The starting design was a nanobody that lay across the strands and loops of an archaeal 50S ribosomal protein L24e, holding it with CDR2 and CDR3. Every structure and binding effect described here came from prediction, and none was measured.

Target sequence: MPKCTFCGNELTKGTGKMFVHTSGKIDFFCSSKCEKNMLELKRKPLNVRWTQEYRREHKKGINIEAKAESGTEQKAQPKSSGGKK

Starting nanobody: QVQLVESGGGSVQAGGSLRLSCAASGNLSSWAIMGWFRQGPGKEREGVASIIIWFGNPYYTDSVKGRFTISQDNAKNTIYLQMNSLKPEDTAMYFCAGSYDDDAYINRPESYAYWGRGTQVTVSS

Computed backbone of the complex, before any changes:
Amino acid sequence: MPKCTFCGNELTKGTGKMFVHTSGKIDFFCSSKCEKNMLELKRKPLNVRWTQEYRREHKKGINIEAKAESGTEQKAQPKSSGGKK
Amino acid sequence: QVQLVESGGGSVQAGGSLRLSCAASGNLSSWAIMGWFRQGPGKEREGVASIIIWFGNPYYTDSVKGRFTISQDNAKNTIYLQMNSLKPEDTAMYFCAGSYDDDAYINRPESYAYWGRGTQVTVSS
């Protein structure tokens, strides 16, 4: 079963959505929140604390804060409204 | 042990129809994407039609839209390609392909890890 391209959680049968880019790349989303984060806000999962990719890398002792390179997401710190997870 | 086996190829006059079948080993639901590619003499292998197994959504290259239909039958672990209004330009070796990996490009051969041996489709004018 596919995993959400953004948050990494497995999709539930009968739920979720997909988007196929003009390049052919397939993205799976468990919710509109994840779709918006990836496609509209252009956030990277590795830089977003509540994603499985972030948690997996942080749990391994990899310093994900140093990976906020190029800075395209630094002002897009998890929106203050989304804060308390 | 993973196998994809095509059948249904052959020769047909322009305007005719053929249905290709691809039997997959194991449960079809385990695949992320499956599809059909074709290769004419001296040409690069190109995508024809693909299906995202979880959602059942088909995707087609522009040259076959409206003429070809990809479908899946989970009970038979098979995908099909119904080819109608065939043209001589559709003449090619047709390959079934699949991948378990959901990190993929639907139209790129590199995203498909498993391939069948191919079945020849020849459309005469």

Residues are numbered sequentially along each chain, not by an antibody scheme. In CDR2, Ile52, Phe55, Asn57 and Tyr59 gathered around target Met18, on a nonpolar strand surface that included Val20, Ile26 and Phe28. Binder Trp54 rested against the target's N-terminus and its Leu11 to Lys13 loop. In CDR3, Ala104 and Ile106 paired backbone to backbone with target Ile26 and Gly24, Asp102 hydrogen-bonded to the backbone of target Lys3, and Asp103 formed a salt bridge with target Lys25.

## Candidate 1

With the substitution Ile106Lys, predicted affinity fell sharply. The isoleucine had lain against target Gly24 and Ile26, whereas the lysine variant could not be placed reliably. A charge was probably unwelcome on this nonpolar patch.

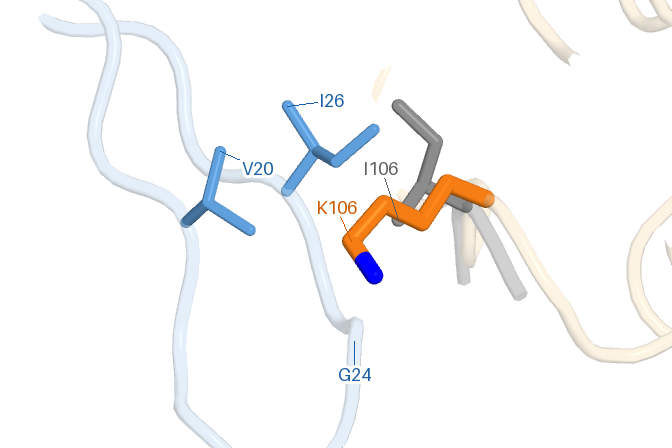
Ile106Lys near target Val20, Gly24 and Ile26, with the old side chain gray, the new one orange and target residues blue. Only one of the repeated predictions is pictured each time, with dashes for its possible hydrogen bonds; the text goes by what most predictions agree on, which may be fewer bonds.

## Candidate 2

Trp54Phe raised predicted affinity and became the best design so far. The smaller ring touched the same target residues, Met1, Pro2 and Leu11 to Lys13, so the contacts did not explain the gain.

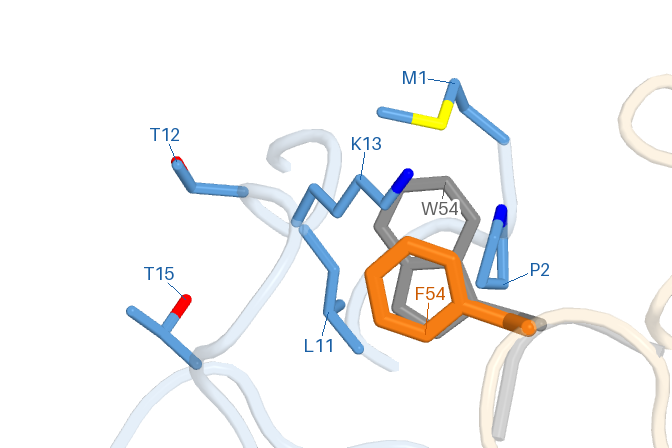
Trp54Phe beside target Met1, Pro2, Leu11, Thr12 and Lys13.

## Candidate 3

Asp102Lys was expected to be a far weaker binder, and its position on the target was uncertain. The aspartate had fitted against target Pro2 and Phe28 while bonding to the Lys3 backbone. Lysine's long, positive side chain cannot accept a hydrogen bond, and may also have been repelled by target Lys3.

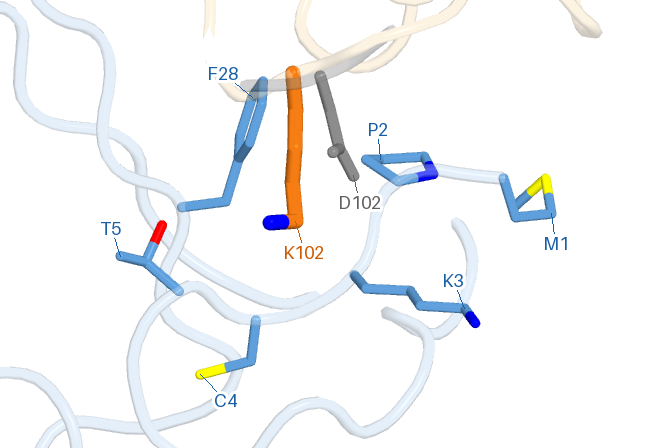
Asp102Lys with target Pro2, Lys3 and Phe28.

## Candidate 4

Ile33Trp, Asp103Asn and Ile106Thr together gave much lower predicted affinity, with no dependable binding arrangement. They added bulk where Ile33 had grazed target Ile26, removed the charge paired with target Lys25, and made position 106 more polar. Any of these could have been responsible.

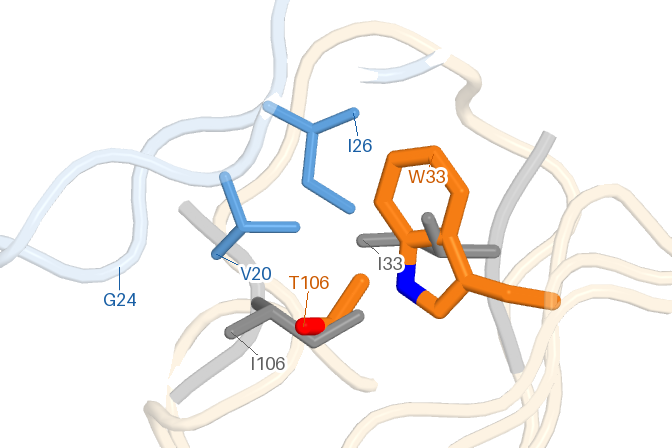
Ile106Thr and Ile33Trp near target Val20, Gly24 and Ile26.

## Candidate 5

Ala32Ile improved the modelled interface and was carried forward. In CDR1, alanine had made no lasting contact, but isoleucine reached target Pro2 and Phe28. The larger hydrophobic side chain probably filled unused space beside them.

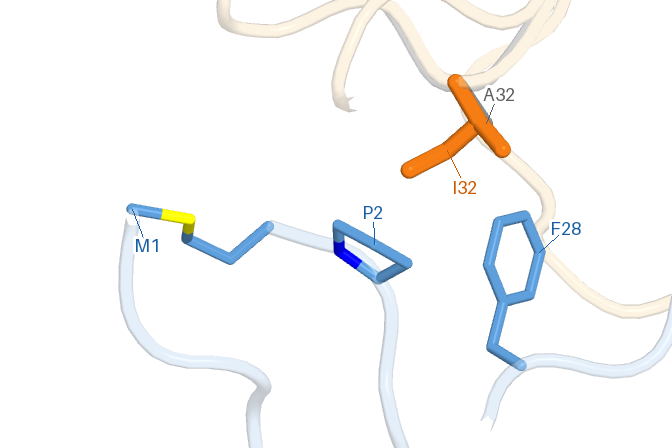
Ala32Ile beside target Met1, Pro2 and Phe28.

## Candidate 6

For Tyr59Gln with Ile106Tyr, predicted affinity was higher, and both were kept. Gln59 retained target Val20 but let go of Met18. Tyr106 traded target Ile26 for Val20 while preserving the backbone pairing with Gly24. Binder Asn107 also gained a hydrogen bond to the target's Ser23 backbone. Neither substitution could be credited alone.

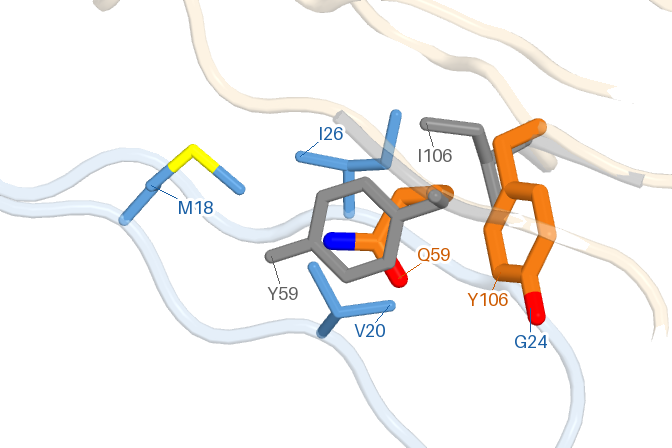
Ile106Tyr and Tyr59Gln among target Met18, Val20, Gly24 and Ile26.

## Candidate 7

The modelled interface deteriorated with Asn57Tyr and Tyr105Thr. Position 57 still touched only target Met18. The shorter Thr105 kept target Gly24 and Lys25 but no longer reached Ser23, and binder Asn107 lost its bond there. Loosening around that turn may have been the cost.

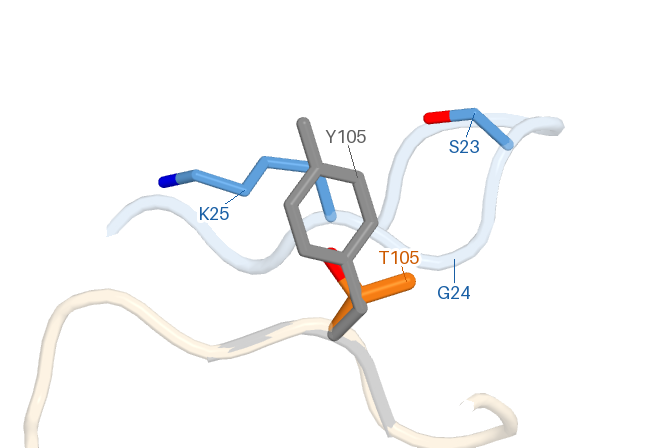
Tyr105Thr beside target Ser23, Gly24 and Lys25.

## Candidate 8

Gln59Tyr, Asp102Asn and Ala104Val left predicted affinity about the same and were not kept. Tyr59 regained target Met18, Asn102 preserved the bond to the target's Lys3 backbone, and Val104 and Tyr106 both leaned on target Ile26. Extra contacts did not add up to a better prediction.

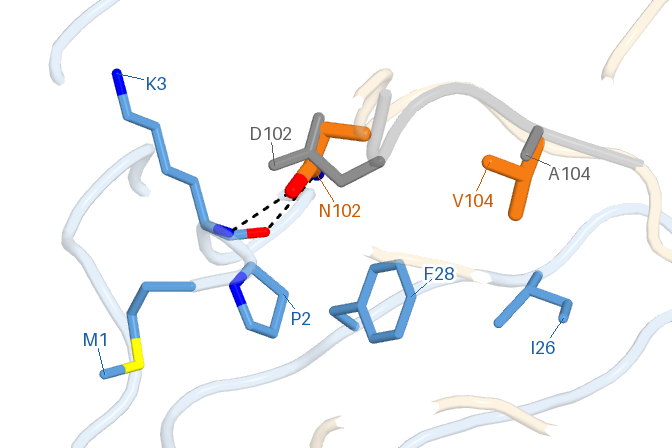
Asp102Asn and Ala104Val with target Pro2, Lys3, Ile26 and Phe28.

## Candidate 9

Predicted affinity fell steeply with Phe55Leu and Gln59Met. Leu55 held target Met18 and Phe28 but lost Leu11, Gly16 and Lys17, and binder Asn107 lost its bond to target Ser23. Met59 added contacts with target Met18 and Ile26, which apparently could not compensate. Leucine may have been too small to replace the ring.

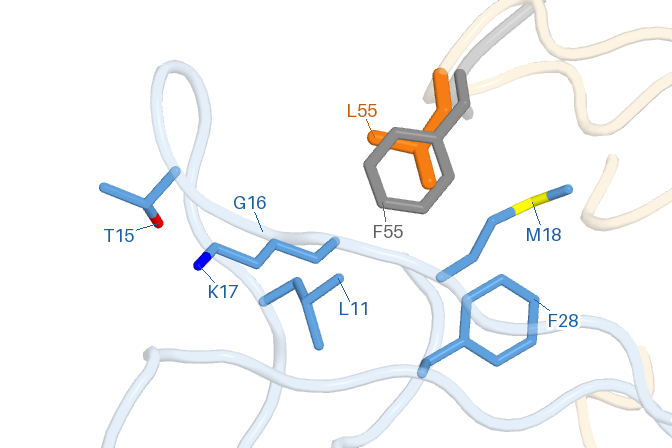
Phe55Leu among target Leu11, Gly16, Lys17, Met18 and Phe28.

## Candidate 10

Phe54Tyr, Gly56Arg and Asp102Asn raised predicted affinity, giving a new best design so far. Tyr54 stayed against target Met1, Pro2 and Leu11 and now hydrogen-bonded to the backbone of Thr12, Gly14 and Thr15. Exposed loop backbone suits a hydroxyl group, making this a plausible, though not isolated, source of the gain.

Arg56 found no steady partner, and Asn102 kept the bond to target Lys3. The gain came despite the loss of binder Asp103's salt bridge to target Lys25.

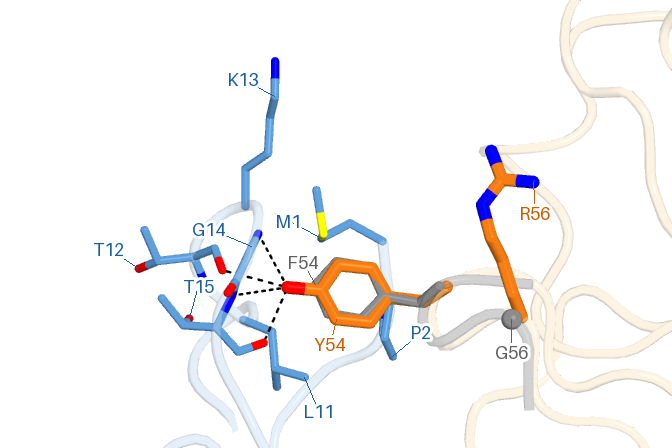
Phe54Tyr and Gly56Arg near target Leu11, Thr12, Gly14 and Thr15.

## Candidate 11

Tyr106Ile left predicted affinity essentially unchanged, and tyrosine stayed. Isoleucine kept target Val20 and Gly24 and added Ile26. Elsewhere, binder Gln59 slipped off target Val20, and binder Tyr105 and Asn107 off target Ser23. Gains and losses may have balanced.

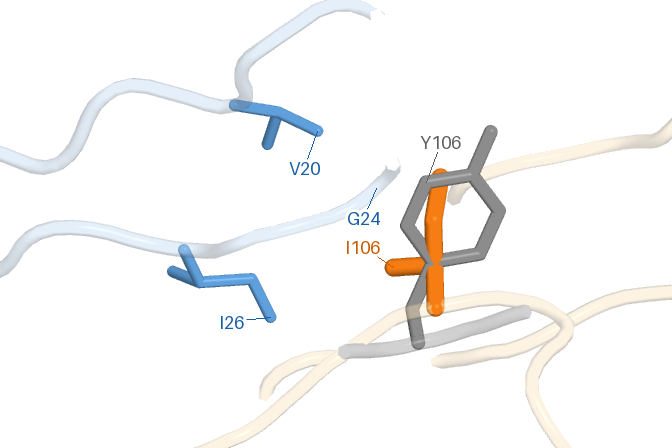
Tyr106Ile with target Val20, Gly24 and Ile26.

## Candidate 12

Ile52Gly with Phe55Ile made the modelled interface deteriorate badly. Ile52 had covered target Met18, Ile26 and Phe28, while glycine only brushed Met18. Ile55 lost target Leu11 and Lys17, and binder Tyr54 lost much of its hold on the loop. The Asp103 salt bridge returned, but probably could not offset a hollowed hydrophobic core.

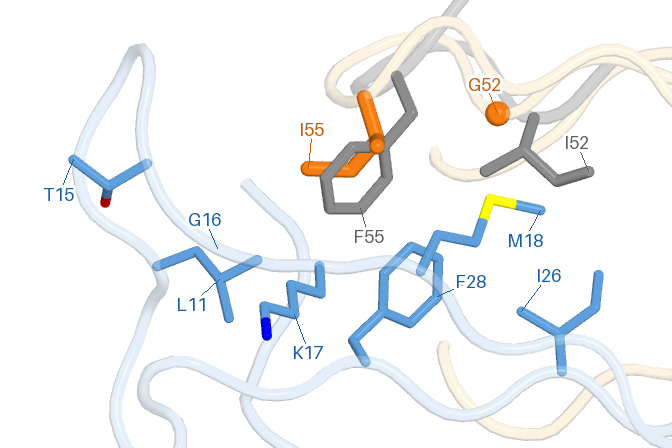
Phe55Ile and Ile52Gly around target Leu11, Met18, Ile26 and Phe28.

## Candidate 13

With Phe55Tyr, Tyr105Phe and Asn107Ser, predicted affinity was far lower. Tyr55 lost target Gly16, and neighbouring Tyr54 lost target Leu11 and its bond to Thr15. Neither Phe105 nor Ser107 held target Ser23. Both ends of the interface had loosened, so the cause could not be singled out.

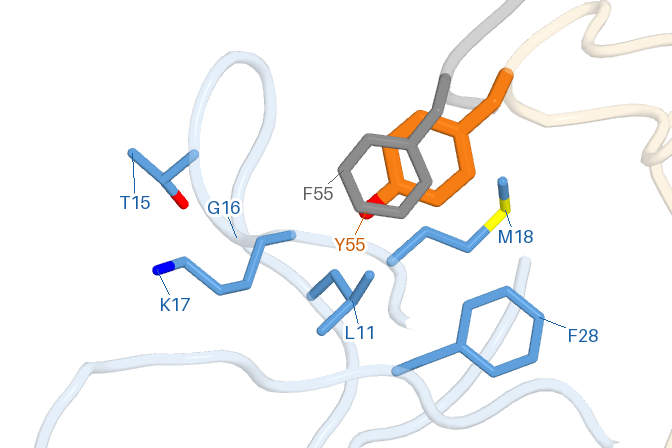
Phe55Tyr among target Leu11, Gly16, Lys17, Met18 and Phe28.

## Candidate 14

The candidate carrying Asn57Val, Asn102Leu and Tyr105Leu was expected to be a much weaker binder, and no trustworthy complex emerged. The original residues had touched target Met18, Lys3 and the Ser23 turn, respectively. Leucine lacks the amide of Asn102, one possible cause among several.

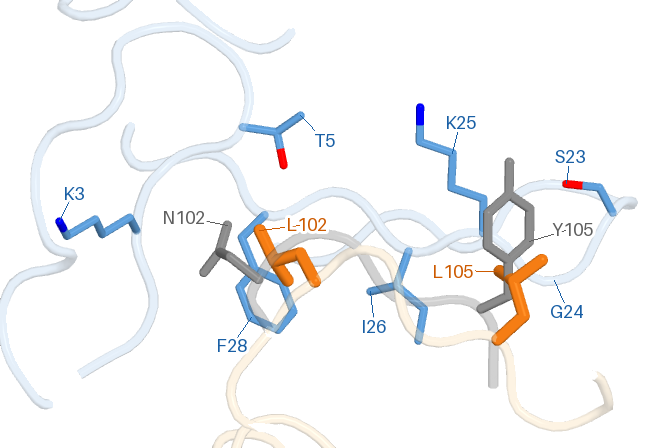
Asn102Leu and Tyr105Leu near target Lys3, Ser23, Lys25 and Phe28.

## Candidate 15

Ile32Leu, Phe55Tyr and Asn102Ser lowered predicted affinity greatly, leaving the binder's placement unresolved. All the replaced residues had touched target Phe28, so even modest changes in shape may have added up there.

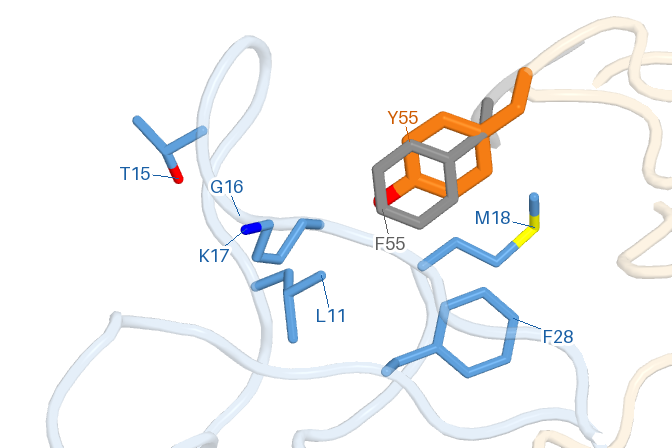
Phe55Tyr beside target Leu11, Gly16, Met18 and Phe28.

## Candidate 16

Predicted affinity fell with Tyr106Leu. Like isoleucine earlier, leucine reached target Val20 and Ile26, kept the backbone pairing, and cost the binder its Ser23 contacts. Unlike isoleucine or tyrosine, it did not sit snugly on target Gly24, which suggested that shape mattered as well as hydrophobicity.

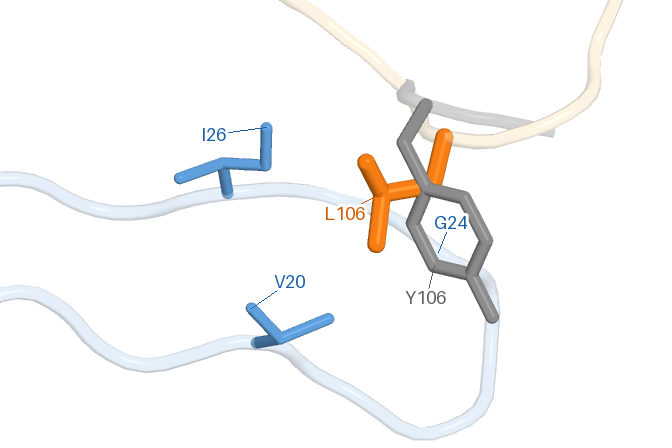
Tyr106Leu with target Val20, Gly24 and Ile26.

## Candidate 17

Ile52Trp alone sent predicted affinity far lower. Tryptophan touched the same target Met18, Ile26 and Phe28, so the contacts gave no explanation. Its bulk may have strained a site that isoleucine already filled.

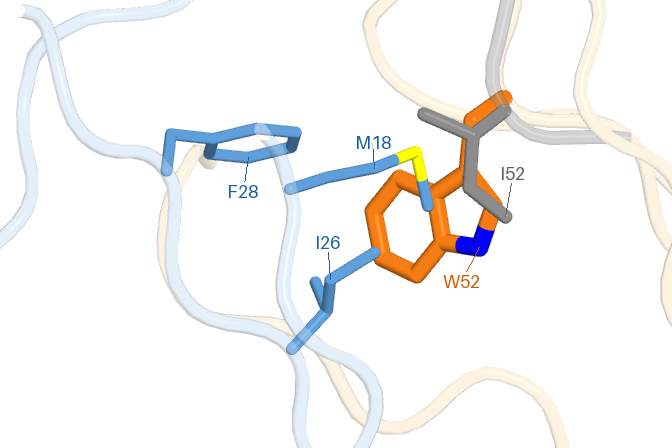
Ile52Trp against target Met18, Ile26 and Phe28.

## Candidate 18

Phe55Glu, Asn57Ile and Arg108Tyr caused a large fall in predicted affinity, and the binder found no convincing position. Asn57 had touched target Met18, and Arg108 had only skimmed target Ser23. Replacing the Phe55 ring with a charge among nonpolar residues was a likely contributor.

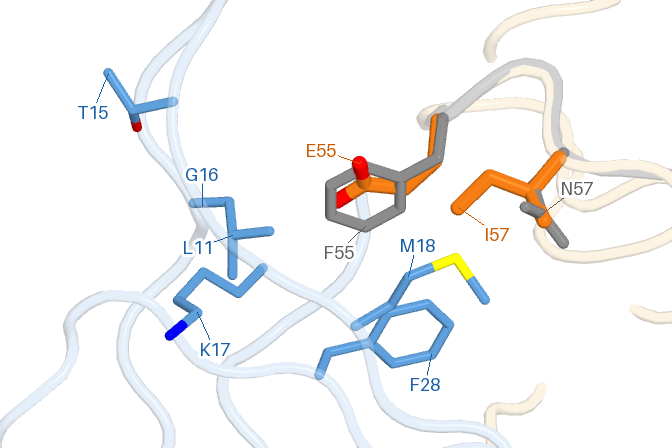
Phe55Glu and Asn57Ile, laid onto the earlier design's pose, near target Leu11, Met18 and Phe28.

## Candidate 19

Ser29Val, Tyr54Arg and Asn107Phe gave lower predicted affinity. Arg54 still bonded to the target's loop backbone but lost Met1 and Gly14. Neither Val29 nor Phe107 held the target, the bond to target Ser23 disappeared, and binder Tyr106 no longer rested on target Gly24. These losses may have shared the cost.

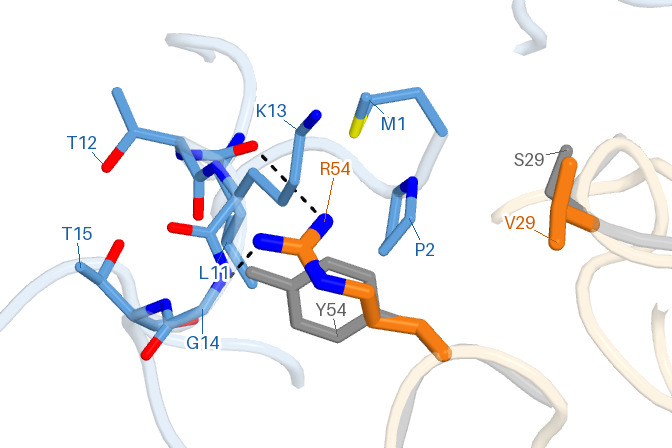
Tyr54Arg and Ser29Val near target Met1, Leu11, Thr12 and Thr15, with the old binder laid onto the new pose.

## What this target wants from a binder

Candidate 10 was the best overall, with a confidently modelled interface and much higher predicted affinity than the start. It carried Ala32Ile, Trp54Tyr, Gly56Arg, Tyr59Gln, Asp102Asn and Ile106Tyr.

Final sequence: QVQLVESGGGSVQAGGSLRLSCAASGNLSSWIIMGWFRQGPGKEREGVASIIIYFRNPQYTDSVKGRFTISQDNAKNTIYLQMNSLKPEDTAMYFCAGSYDNDAYYNRPESYAYWGRGTQVTVSS

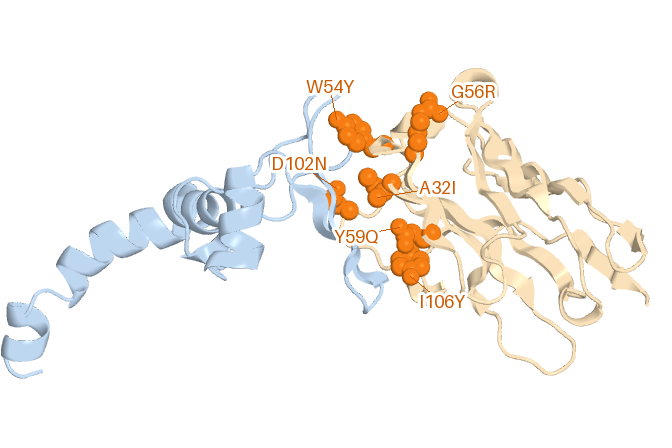
The final complex, with the target pale blue, the binder pale orange and side chains that differ from the start as orange spheres.

The predictions favored a closely fitted hydrophobic core over target Met18, Ile26 and Phe28, built from binder Ile52 and Phe55 and extended toward target Pro2 by Ile32. At binder position 54 they favored a single aromatic ring, with tyrosine able to bond to the target's loop backbone. Position 102 suited a short hydrogen-bond acceptor, aspartate or asparagine, facing target Lys3.

Along the target's strand edge, the favored designs kept backbone pairing through binder positions 104 and 106, with tyrosine or isoleucine at 106 covering target Gly24. Binder Tyr105 and Asn107 held target Ser23, although that grip could be traded for other contacts, and the salt bridge to target Lys25 appeared dispensable.

The predictions argued against lysine at binder positions 102 and 106, leucine at 106, and tryptophan at 52. Every candidate that replaced Phe55 or removed the Ile52 side chain also fared far worse, though always alongside other substitutions.